# Learning an Antibody Interface Swap by Swap: A Flavobacterial Arm DNA-Binding Domain

The target is an Arm DNA-binding domain-containing protein from Flavobacteriaceae.

Target sequence: MLESSFGLGFFLKRPKIESKEWIVYFRITVDGIRKESSTKRKWDNTRWDQRFERAVGSKEDAKSLNFFLDSLTLKINEIKTEMMYSGKTITAEKIMDEVLG

Starting antibody Fv (H: heavy chain, L: light chain, each numbered sequentially): VH: QVQLQQSGPELVRPGVSVKISCKGSGYNFTLYNMHWVKQSHAESLEWIGVIRLVDGSANYNQKFKDKATMTVDISSSTAYLELARLTSEDSAIYYCARSRLLRRYINYWGQGTLVTVSS VL: DIVMTQTPKFLLVSAGDKVTITCKASQSVVIIITWYQQKPGQSPKLLIYYAALQRAGVPDRFTGSGYGTDFTFTISTVQAEDLAVYFCQQGNSSPYTFGGGTKVEIK

A model of the two together, with the target as the first chain:
């Protein structure tokens, strides 16, 4: 049985128009191949900790973003699990298509 | 497009049974679970149970265990809810509603079937 | 059974107002909370799943947040077509249970 490596990460991307609010992105990596997409959520880049890939602080806006990232993580893991049970080849592209689709 | 088409309204006397159908179309029927939900009035929704459509295995809310029987006919893509020994307390709208296998949220509801139990 | 306490039961608001509805679970449901909209004479429709994720096609004004026992649903700028009863539902533990609903009316 061949096990695919799987990674999920969150990060901020600088907008084209300079702004304090950057865009929250996620990245799916399977066997070294990466696919990225926007969550369309905006966030203050000075209130982000890339080591934990989460918003910092205990204010409600930070907690709300972090809950959203946890929810997205659950969805992505369930998609991966469905593909494993169906016997489909797991790729970053296939997972991303299902997440976005 | 996804459709869950339920059978029409039922007007019945106390003590009889009724069987409600829910036909799924526009998607792969056996990749889903079918839930049944009772709405007694505008602000009262109760989960009756869920049946796994690929094999007919069912999990009931214990409150409805002796009232409700869920079945499926895979060949016709139709799920059924049978309600036994009806009383006025069973008068309600009954919905079928689907969730993906392995996912824990309902993503589509049927139009509902009104059951009226009259004396 | 997990009891879902939904508040308020009724809101009368003006178009453009912010609406906030809360559900409190009697024990942790992690994030397995779904929010439905039921317009008059219609079946429920999924708006938010897993506490914070929008179903495709749901307007951005509908959001959700929360974890564990305390959950909120927000309509940032309510519109006339948002007149409905809104329900939360936990799907973490059988039997799945619903909040008592919030009727939102627009002046």
């Amino acid at each position: 049985m061949l096990e695919s490596s799987f990674g999920l990460g969150f990060f901020l991307k600088r907008p084209k128009i300079e702004s304090k609010e950057w865009i929250v992105y996620f990245r799916i990596t399977v066997d070294g191949i990466r696919k990225e997409s926007s969550t369309k959520r905006k966030w203050d880049n000075t209130r982000w900790d890339q080591r934990f890939e989460r918003a910092v602080g205990s204010k409600e806006d930070a907690k709300s973003l972090n809950f959203f990232l946890d929810s997205l993580t659950l969805k992505i893991n369930e998609i991966k699990t469905e593909m494993m049970y169906s016997g489909k080849t797991i790729t970053a592209e296939k997972i991303m298509d299902e997440v976005l689709g | 497009q996804v459709q869950l088409q339920q059978s029409g309204p039922e007007l019945v006397r106390p003590g009889v049974s009724v069987k409600i159908s829910c036909k799924g179309s526009g998607y792969n029927f056996t990749l889903y679970n079918m839930h049944w939900v009772k709405q007694s009035h505008a602000e009262s929704l109760e989960w009756i149970g869920v049946i796994r459509l690929v094999d007919g295995s069912a999990n009931y809310n214990q409150k409805f265990k002796d009232k409700a029987t869920m079945t499926v006919d895979i060949s016709s893509s139709t799920a059924y809810l049978e309600l036994a020994r009806l009383t006025s307390e069973d008068s309600a709208i009954y919905y079928c509603a689907r969730s993906r296998l392995l996912r824990r949220y309902i993503n589509y509801w049927g139009q509902g079937t009104l059951v009226t139990v009259s004396s | 059974d997990i009891v879902m306490t939904q508040t308020p039961k009724f809101l009368l608001v003006s178009a453009g107002d912010k609406v906030t509805i809360t559900c409190k679970a009697s024990q942790s449901v992690v994030i397995i909370i779904t929010w439905y909209q039921q317009k008059p004479g219609q079946s429920p429709k999924l708006l938010i799943y897993y506490a914070a994720l929008q179903r495709a096609g749901v307007p951005d004004r509908f959001t959700g947040s929360g974890y564990g026992t305390d959950f909120t649903f927000t309509i940032s700028t309510v519109q006339a077509e948002d007149l409905a009863v809104y329900f939360c539902q936990q799907g973490n533990s059988s039997p799945y249970t619903f909040g008592g609903g919030t009727k939102v009316e627009i002046k």

Every structure and every binding effect described here is a computed prediction; nothing was measured at the bench.

## L:Y50I + L:A52V

Upon L:Y50I + L:A52V, the complex with the target is predicted to form far less readily than with the starting design, which serves as the first template and stays in place. Both residues sit in CDR-L2. In the template, L:Y50 hydrogen-bonds to the target's E78, packs against L74 and E78, and makes a backbone hydrogen bond to S71. L:A52 rests on F68. The mutant has no reliable modelled pose, so its new contacts can't be read. One likely factor is that isoleucine has no polar group to offer E78, though L:A52V changes at the same time.

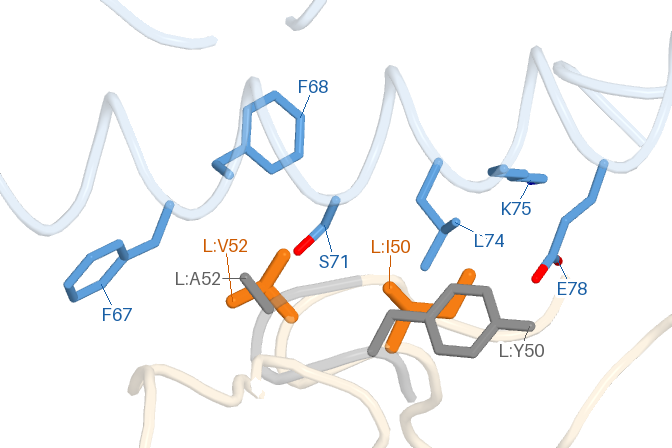
Close-up of L:Y50I and L:A52V, with the old side chains gray, the new ones orange and the target's F67, F68, S71, L74, K75 and E78 blue. These views use one predicted model apiece and draw its polar contacts as dashes; the text follows the consensus of the predictions, so the two can differ.

## L:Y49R + L:Y50T

Here's the takeaway for L:Y49R + L:Y50T: predicted binding deteriorates sharply, and the template is kept. L:Y49 is a framework residue beside CDR-L2 that packs on the target's K75 and hydrogen-bonds to it. Its neighbour L:Y50 makes the S71, L74 and E78 contacts met above. Again the model can't place the mutant with confidence. Arginine brings a positive charge towards K75, which is also positive, so repulsion probably contributes. Threonine is also much smaller than tyrosine, and this pair can't separate the two effects.

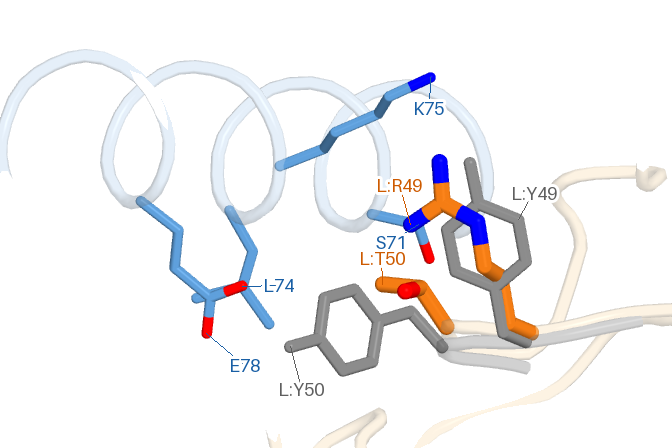
Close-up of L:Y49R and L:Y50T, laid onto the earlier design's pose, with the target's S71, L74, K75 and E78.

## H:R100L + L:L53V

Predicted binding affinity following H:R100L + L:L53V turns out much lower, so the template doesn't change. H:R100, in CDR-H3, packs on the target's E82 and forms salt bridges with E82 and E98; leucine can't form these. L:L53, in CDR-L2, lies against F68, S71, L72 and K75. With no dependable pose for the mutant, we can't see which contacts survive. Valine is smaller than leucine and may fill the space beside F68 and L72 less well, but the swap on the heavy chain could matter just as much.

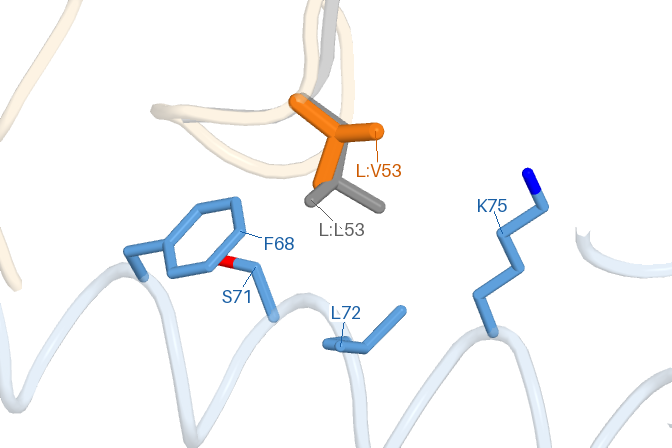
Close-up of L:L53V, laid onto the earlier design's pose, with the target's F68, S71, L72 and K75.

## L:I31L + L:G91S

For binding to the target, L:I31L + L:G91S is predicted to be beneficial, and this mutant becomes the new template. L:I31, in CDR-L1, packs on the target's S71 and L74. As leucine, it keeps both contacts and adds D70. L:G91, in CDR-L3, has no steady contact with the target before or after it becomes serine. The wider contact at position 31 is the likelier source of the gain, although the two swaps were never modelled apart.

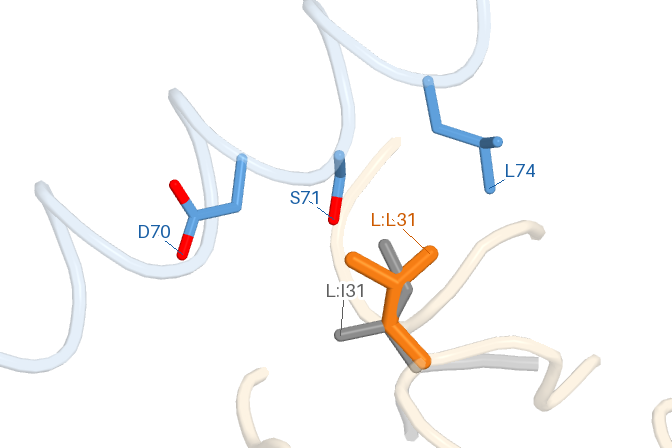
Close-up of L:I31L, with the target's D70, S71 and L74.

## L:Y49E + L:A52K + L:L53F

Upon L:Y49E + L:A52K + L:L53F, the complex with the target is predicted to form far less readily, and the template carries on unchanged. The three residues lie close together in and beside CDR-L2: L:Y49 against the target's K75, L:A52 against F68, and L:L53 across F68, S71, L72 and K75. The mutant's pose is too uncertain to read. Simple charge doesn't account for the result, since glutamate should suit K75. Phenylalanine is bulkier than leucine and may fit poorly at position 53, but with three swaps at once that is only a guess.

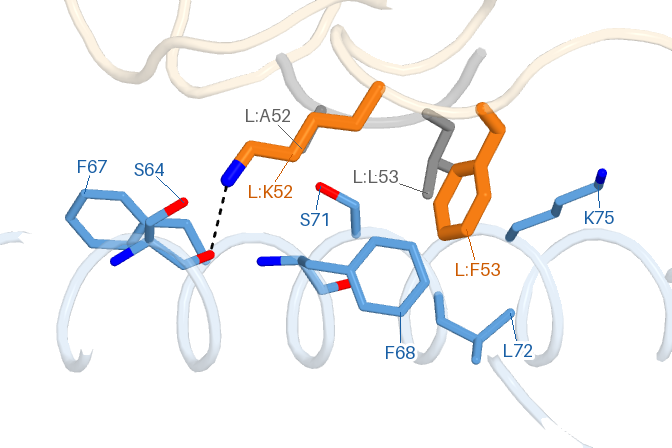
Close-up of L:L53F and L:A52K, with the target's S64, F67, F68, S71, L72 and K75.

## L:Y50H + L:A52Q

Here's the takeaway for L:Y50H + L:A52Q: predicted binding holds steady, so the template isn't replaced. Histidine keeps the hydrogen bond to the target's E78, the backbone hydrogen bond to S71, and the packing on L74 and K75; only the packing on E78 goes. L:Q52 still touches F68 and adds F67 and S71, with a hydrogen bond to S71. In CDR-H3, H:R103 trades its salt bridge with E98 for one with E78, while H:R104 loses its own to E78. Histidine, like tyrosine, is a polar ring, which probably explains why it can stand in at position 50.

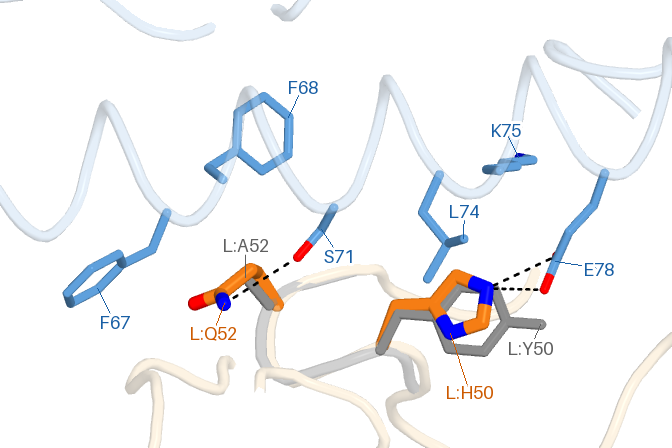
Close-up of L:Y50H and L:A52Q, with the target's F67, F68, S71, L74, K75 and E78.

## H:L102I + L:I32L + L:Y49T

Predicted binding affinity following H:L102I + L:I32L + L:Y49T turns out higher, and the mutant takes over as template. In CDR-H3, H:L102 packs on the target's T81, E82 and Y85; isoleucine keeps these, adds E78, and gains a backbone hydrogen bond to E82. Next to it, H:R103 picks up I79 and a backbone hydrogen bond of its own to E82. In CDR-L1, L:I32 has only a marginal contact with L74, while L:L32 packs on it properly. There are losses too: L:T49 gives up K75, L:L31 gives up L74, and H:R104 gives up its salt bridge with E78. The fuller CDR-H3 contacts probably outweigh them, but the three swaps share the credit.

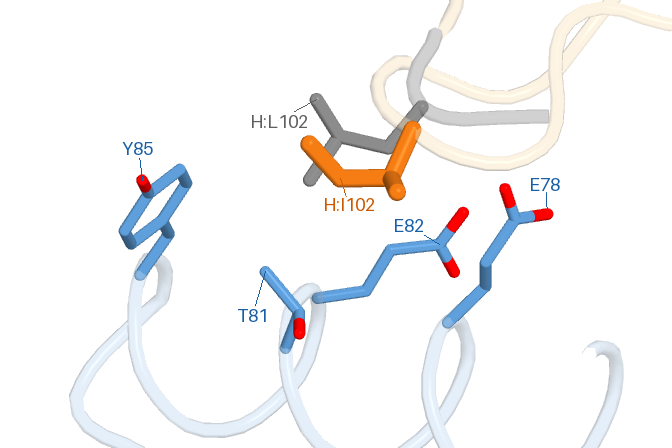
Close-up of H:L102I, with the target's E78, T81, E82 and Y85.

## H:R100I + H:R103E

For binding to the target, H:R100I + H:R103E is predicted to be severely harmful, and the template stands. Both arginines are in CDR-H3. H:R100 packs on the target's E82 and forms a salt bridge with it. H:R103 does more, packing on E78, I79, E82 and E98, with salt bridges to E82 and E98 and a backbone hydrogen bond to E82. The model settles on no credible pose for the mutant. H:R103E puts a negative charge where the target is already negative, so repulsion is a reasonable explanation, though H:R100I may add to the damage.

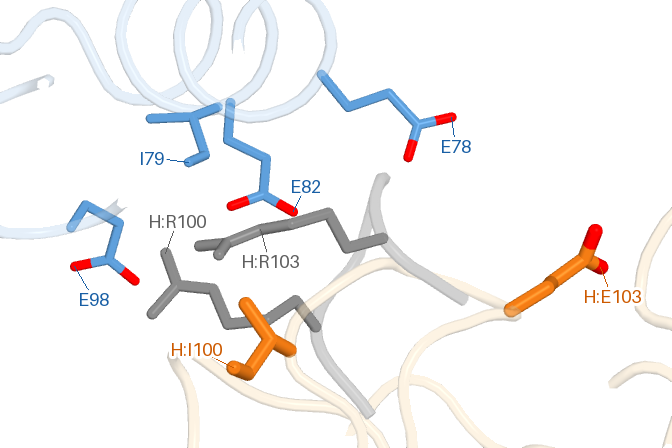
Close-up of H:R103E and H:R100I, laid onto the earlier design's pose, with the target's E78, I79, E82 and E98.

## L:L31V + L:A52Q

Upon L:L31V + L:A52Q, the complex with the target is predicted to form about as readily as before, so the template remains. In CDR-L1, valine keeps S71 but exchanges D70 for L74. In CDR-L2, L:Q52 keeps F68, adds F67 and hydrogen-bonds to S71, much as it did alongside L:Y50H. L:Y50 loses its packing on E78. The gains and losses look roughly balanced, which fits the flat result.

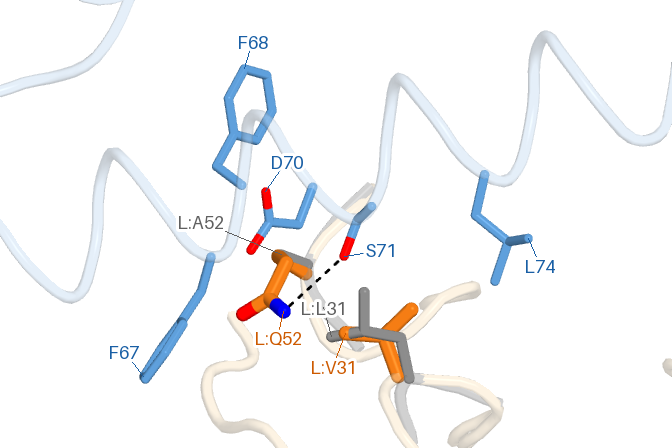
Close-up of L:A52Q and L:L31V, with the target's F67, F68, D70, S71 and L74.

## H:L101K + L:L31F + L:T49Y

Here's the takeaway for H:L101K + L:L31F + L:T49Y: predicted binding deteriorates badly, and the template is retained. The light chain gains on paper. L:F31 holds D70 and S71 and adds L74, L:Y49 recovers its packing and hydrogen bond to the target's K75, and new contacts form from L:A56 to G101 and from L:D60 to K40. In CDR-H3, position 101 makes only slight contact with E82 either way. Nearby, though, H:I102 and H:R103 both lose their backbone hydrogen bonds to E82, and H:R103 leaves I79. That disruption may outweigh the gains, but the culprit among the three swaps is unknown.

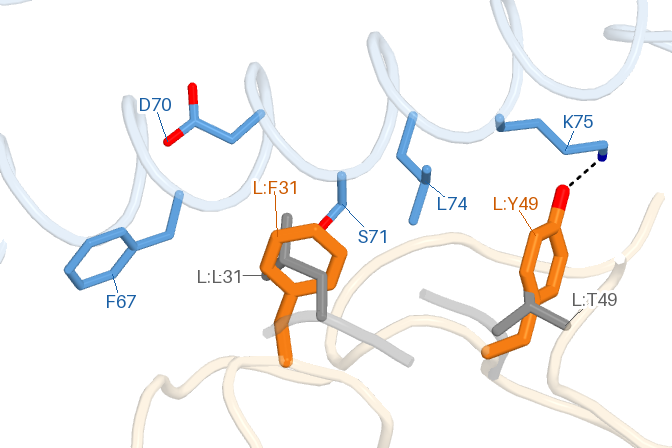
Close-up of L:L31F and L:T49Y, with the target's F67, D70, S71, L74 and K75.

## H:R100Q + H:I102M

Predicted binding affinity following H:R100Q + H:I102M turns out far lower, and the template holds its place. Glutamine replaces the salt bridge to the target's E82 with hydrogen bonds to E82 and E98, and still packs on E82. Methionine keeps E82 and Y85 but loses E78, T81 and the backbone hydrogen bond to E82. H:R103 also loses its backbone hydrogen bond and its packing on I79 and E82. Methionine is longer and more flexible than isoleucine, so it may hold this spot less firmly; the two swaps remain entangled.

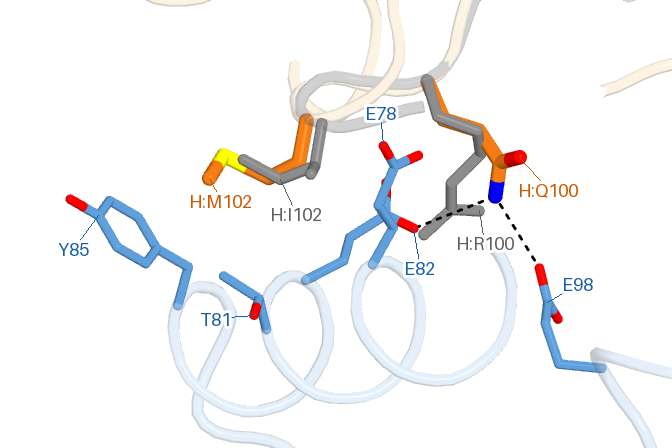
Close-up of H:I102M and H:R100Q, with the target's E78, T81, E82, Y85 and E98.

## H:N28D + L:L31F

For binding to the target, H:N28D + L:L31F is predicted to be strongly harmful, so the template is unchanged. Position 28, in CDR-H1, has no steady contact with the target as asparagine or as aspartate. L:F31 keeps D70 and S71 and even adds F67, while L:Y50 loses only its packing on S71. These contacts don't explain so large a drop. Phenylalanine's extra bulk at position 31 could be a problem that a contact list misses, but that is conjecture.

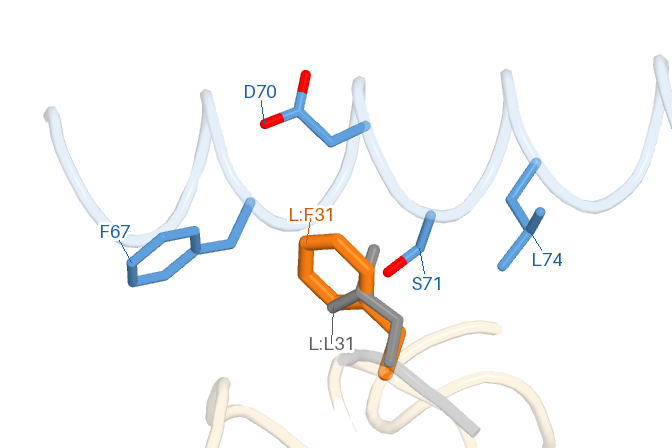
Close-up of L:L31F, with the target's F67, D70, S71 and L74.

## L:L31I + L:L32A

Upon L:L31I + L:L32A, the complex with the target is predicted to form far less readily, and the template goes forward as it was. Both residues are in CDR-L1. L:I31 swaps D70 for L74 and keeps S71, the same exchange seen with valine. L:A32 loses its steady contact with the target altogether, where leucine had packed on L74. Alanine is probably too small to fill that space, though L:L31I can't be ruled out as a contributor.

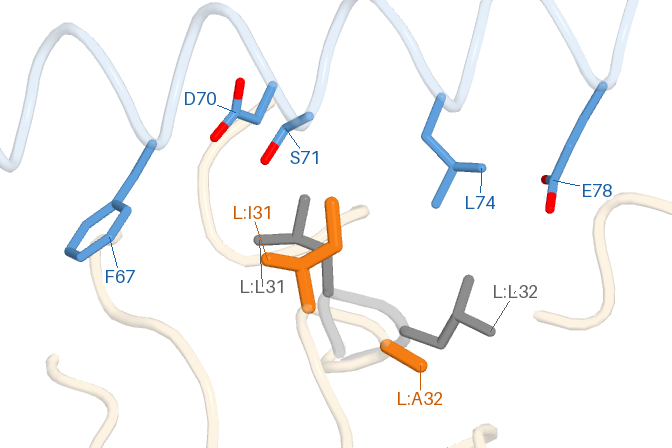
Close-up of L:L31I and L:L32A, with the target's F67, D70, S71, L74 and E78.

## H:R100H + H:I102R + L:A52Y

Here's the takeaway for H:R100H + H:I102R + L:A52Y: predicted binding deteriorates heavily, and the template survives. H:H100 still packs on the target's E82 but without the salt bridge. H:R102 keeps T81, E82 and Y85, yet loses E78 and the backbone hydrogen bond to E82. H:R103 again drops its own backbone hydrogen bond and its packing on I79 and E82. L:Y52 meanwhile gains F67 and S71 beside F68, which evidently isn't enough. A charged side chain is probably a poor substitute for greasy isoleucine at position 102, but three swaps came together here.

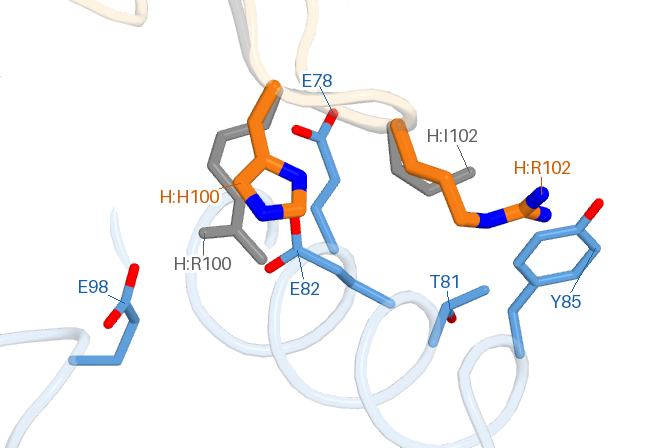
Close-up of H:I102R and H:R100H, with the target's E78, T81, E82, Y85 and E98.

## H:R100K + H:I102F

Predicted binding affinity following H:R100K + H:I102F turns out much lower, and the template is kept. Lysine preserves the positive charge and the packing on E82, but its salt bridge goes to the target's E98 instead. H:F102 keeps E82 and Y85 while losing E78, T81 and the backbone hydrogen bond. H:R103 suffers the same losses as in the previous mutant, and a new contact between L:A56 and G101 doesn't compensate. Since charge is conserved at position 100, the bulk of phenylalanine at 102 is a plausible cause, not a proven one.

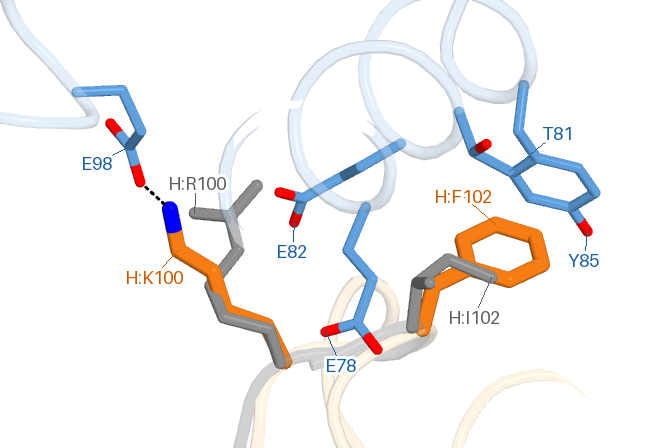
Close-up of H:I102F and H:R100K, with the target's E78, T81, E82, Y85 and E98.

## H:L101I + H:I102F

For binding to the target, H:L101I + H:I102F is predicted to be very harmful, leaving the template as it was. H:I101 loses the faint touch on E82 that leucine had. H:F102 keeps T81, E82 and Y85 but gives up E78 and its backbone hydrogen bond to E82. H:R103 loses I79 and its backbone hydrogen bond, and in the light chain L:L32 comes away from L74. Here H:R100 is untouched, so changing it isn't required for a mutant with H:I102F to fail. The larger aromatic ring may again be the difficulty.

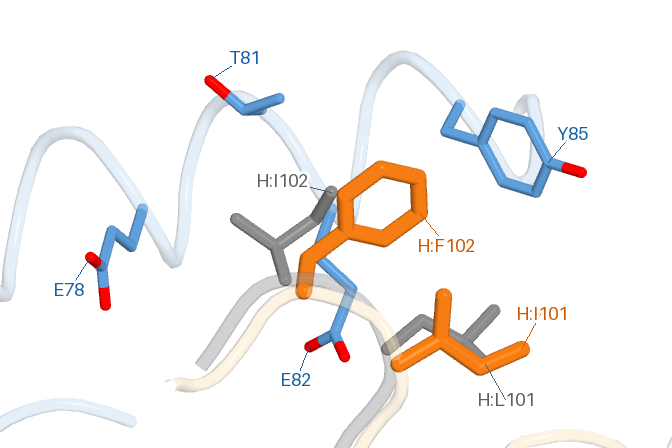
Close-up of H:I102F and H:L101I, with the target's E78, T81, E82 and Y85.

## H:R100G + L:R55A

Upon H:R100G + L:R55A, the complex with the target is predicted to form more readily, and this mutant becomes the template. Glycine removes the packing and salt bridge to the target's E82, leaving only a trace of contact. In return, H:L101 gains a backbone hydrogen bond to E82. L:R55, in CDR-L2, has no steady contact before or after becoming alanine. Glycine is the most flexible residue, so it may let CDR-H3 settle better, but L:R55A could also contribute. Notice that a visible salt bridge isn't necessarily worth keeping.

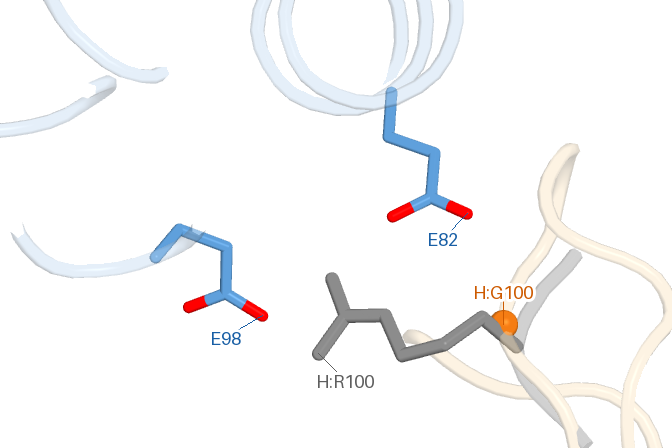
Close-up of H:R100G, with the target's E82 and E98.

## H:I102F + L:L31I

Here's the takeaway for H:I102F + L:L31I: predicted binding deteriorates markedly, and the template stays. This time H:F102 retains every contact isoleucine had, including the backbone hydrogen bond to E82. L:I31 exchanges D70 for L74 once more, and L:D60 gains a salt bridge with the target's K40. The contacts therefore don't explain the drop. Strain from fitting a bulkier ring at position 102 is possible, but nothing here demonstrates it.

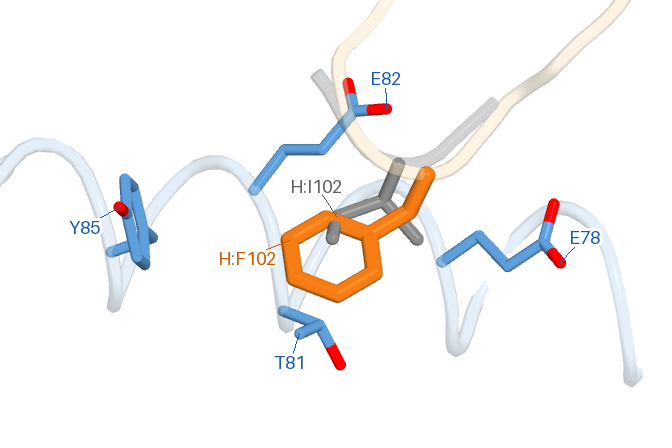
Close-up of H:I102F, with the target's E78, T81, E82 and Y85.

## The design that comes out ahead

The best design overall is the H:R100G + L:R55A mutant, predicted to bind far better than the starting design. It also carries H:L102I, L:I31L, L:I32L, L:Y49T and L:G91S.

Final antibody Fv: VH: QVQLQQSGPELVRPGVSVKISCKGSGYNFTLYNMHWVKQSHAESLEWIGVIRLVDGSANYNQKFKDKATMTVDISSSTAYLELARLTSEDSAIYYCARSGLIRRYINYWGQGTLVTVSS VL: DIVMTQTPKFLLVSAGDKVTITCKASQSVVLLITWYQQKPGQSPKLLITYAALQAAGVPDRFTGSGYGTDFTFTISTVQAEDLAVYFCQQSNSSPYTFGGGTKVEIK

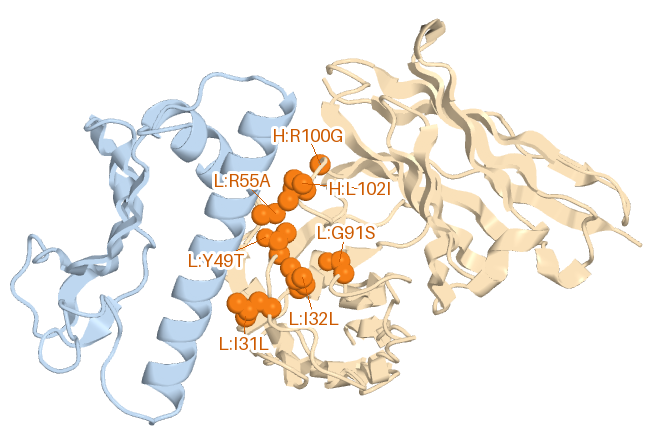
The whole final complex, with the target pale blue, the binder pale orange and the side chains that differ from the start shown as orange spheres.

## What this target wants from a binder

The predictions favor a CDR-H3 that settles around the target's E82. Position H:102 seems to want a compact, greasy side chain: isoleucine is in the best design, while every mutant with methionine, arginine or phenylalanine there fares far worse, always with a partner swap. H:R103 should stay positive to face E82 and E98; the one charge reversal fails, alongside H:R100I. At H:100, glycine is favored despite the lost salt bridge, and leucine, isoleucine, glutamine, histidine and lysine all appear in failing mutants. Leucine at H:101 is worth keeping for its backbone hydrogen bond.

On the light chain, L:50 needs a polar ring that reaches E78: tyrosine serves, histidine is tolerated, and isoleucine and threonine appear only in failures. Leucine suits L:31, L:32 and L:53, which cover D70, S71, L74, F68, L72 and K75. Valine is tolerated at L:31, whereas phenylalanine and isoleucine there come with large losses. Avoid shrinking L:32 to alanine, or changing L:53 to valine or phenylalanine, though none of these was tested alone.

Near K75, threonine at L:49 is acceptable without touching the target, and arginine is best avoided. L:52 can be alanine or glutamine; the mutants with valine, lysine or tyrosine there all do badly, for reasons that can't be pinned on that position.

The broader lesson is to treat a contact list as evidence, not a score. Some predicted failures keep or gain contacts, and the best design gives up a salt bridge.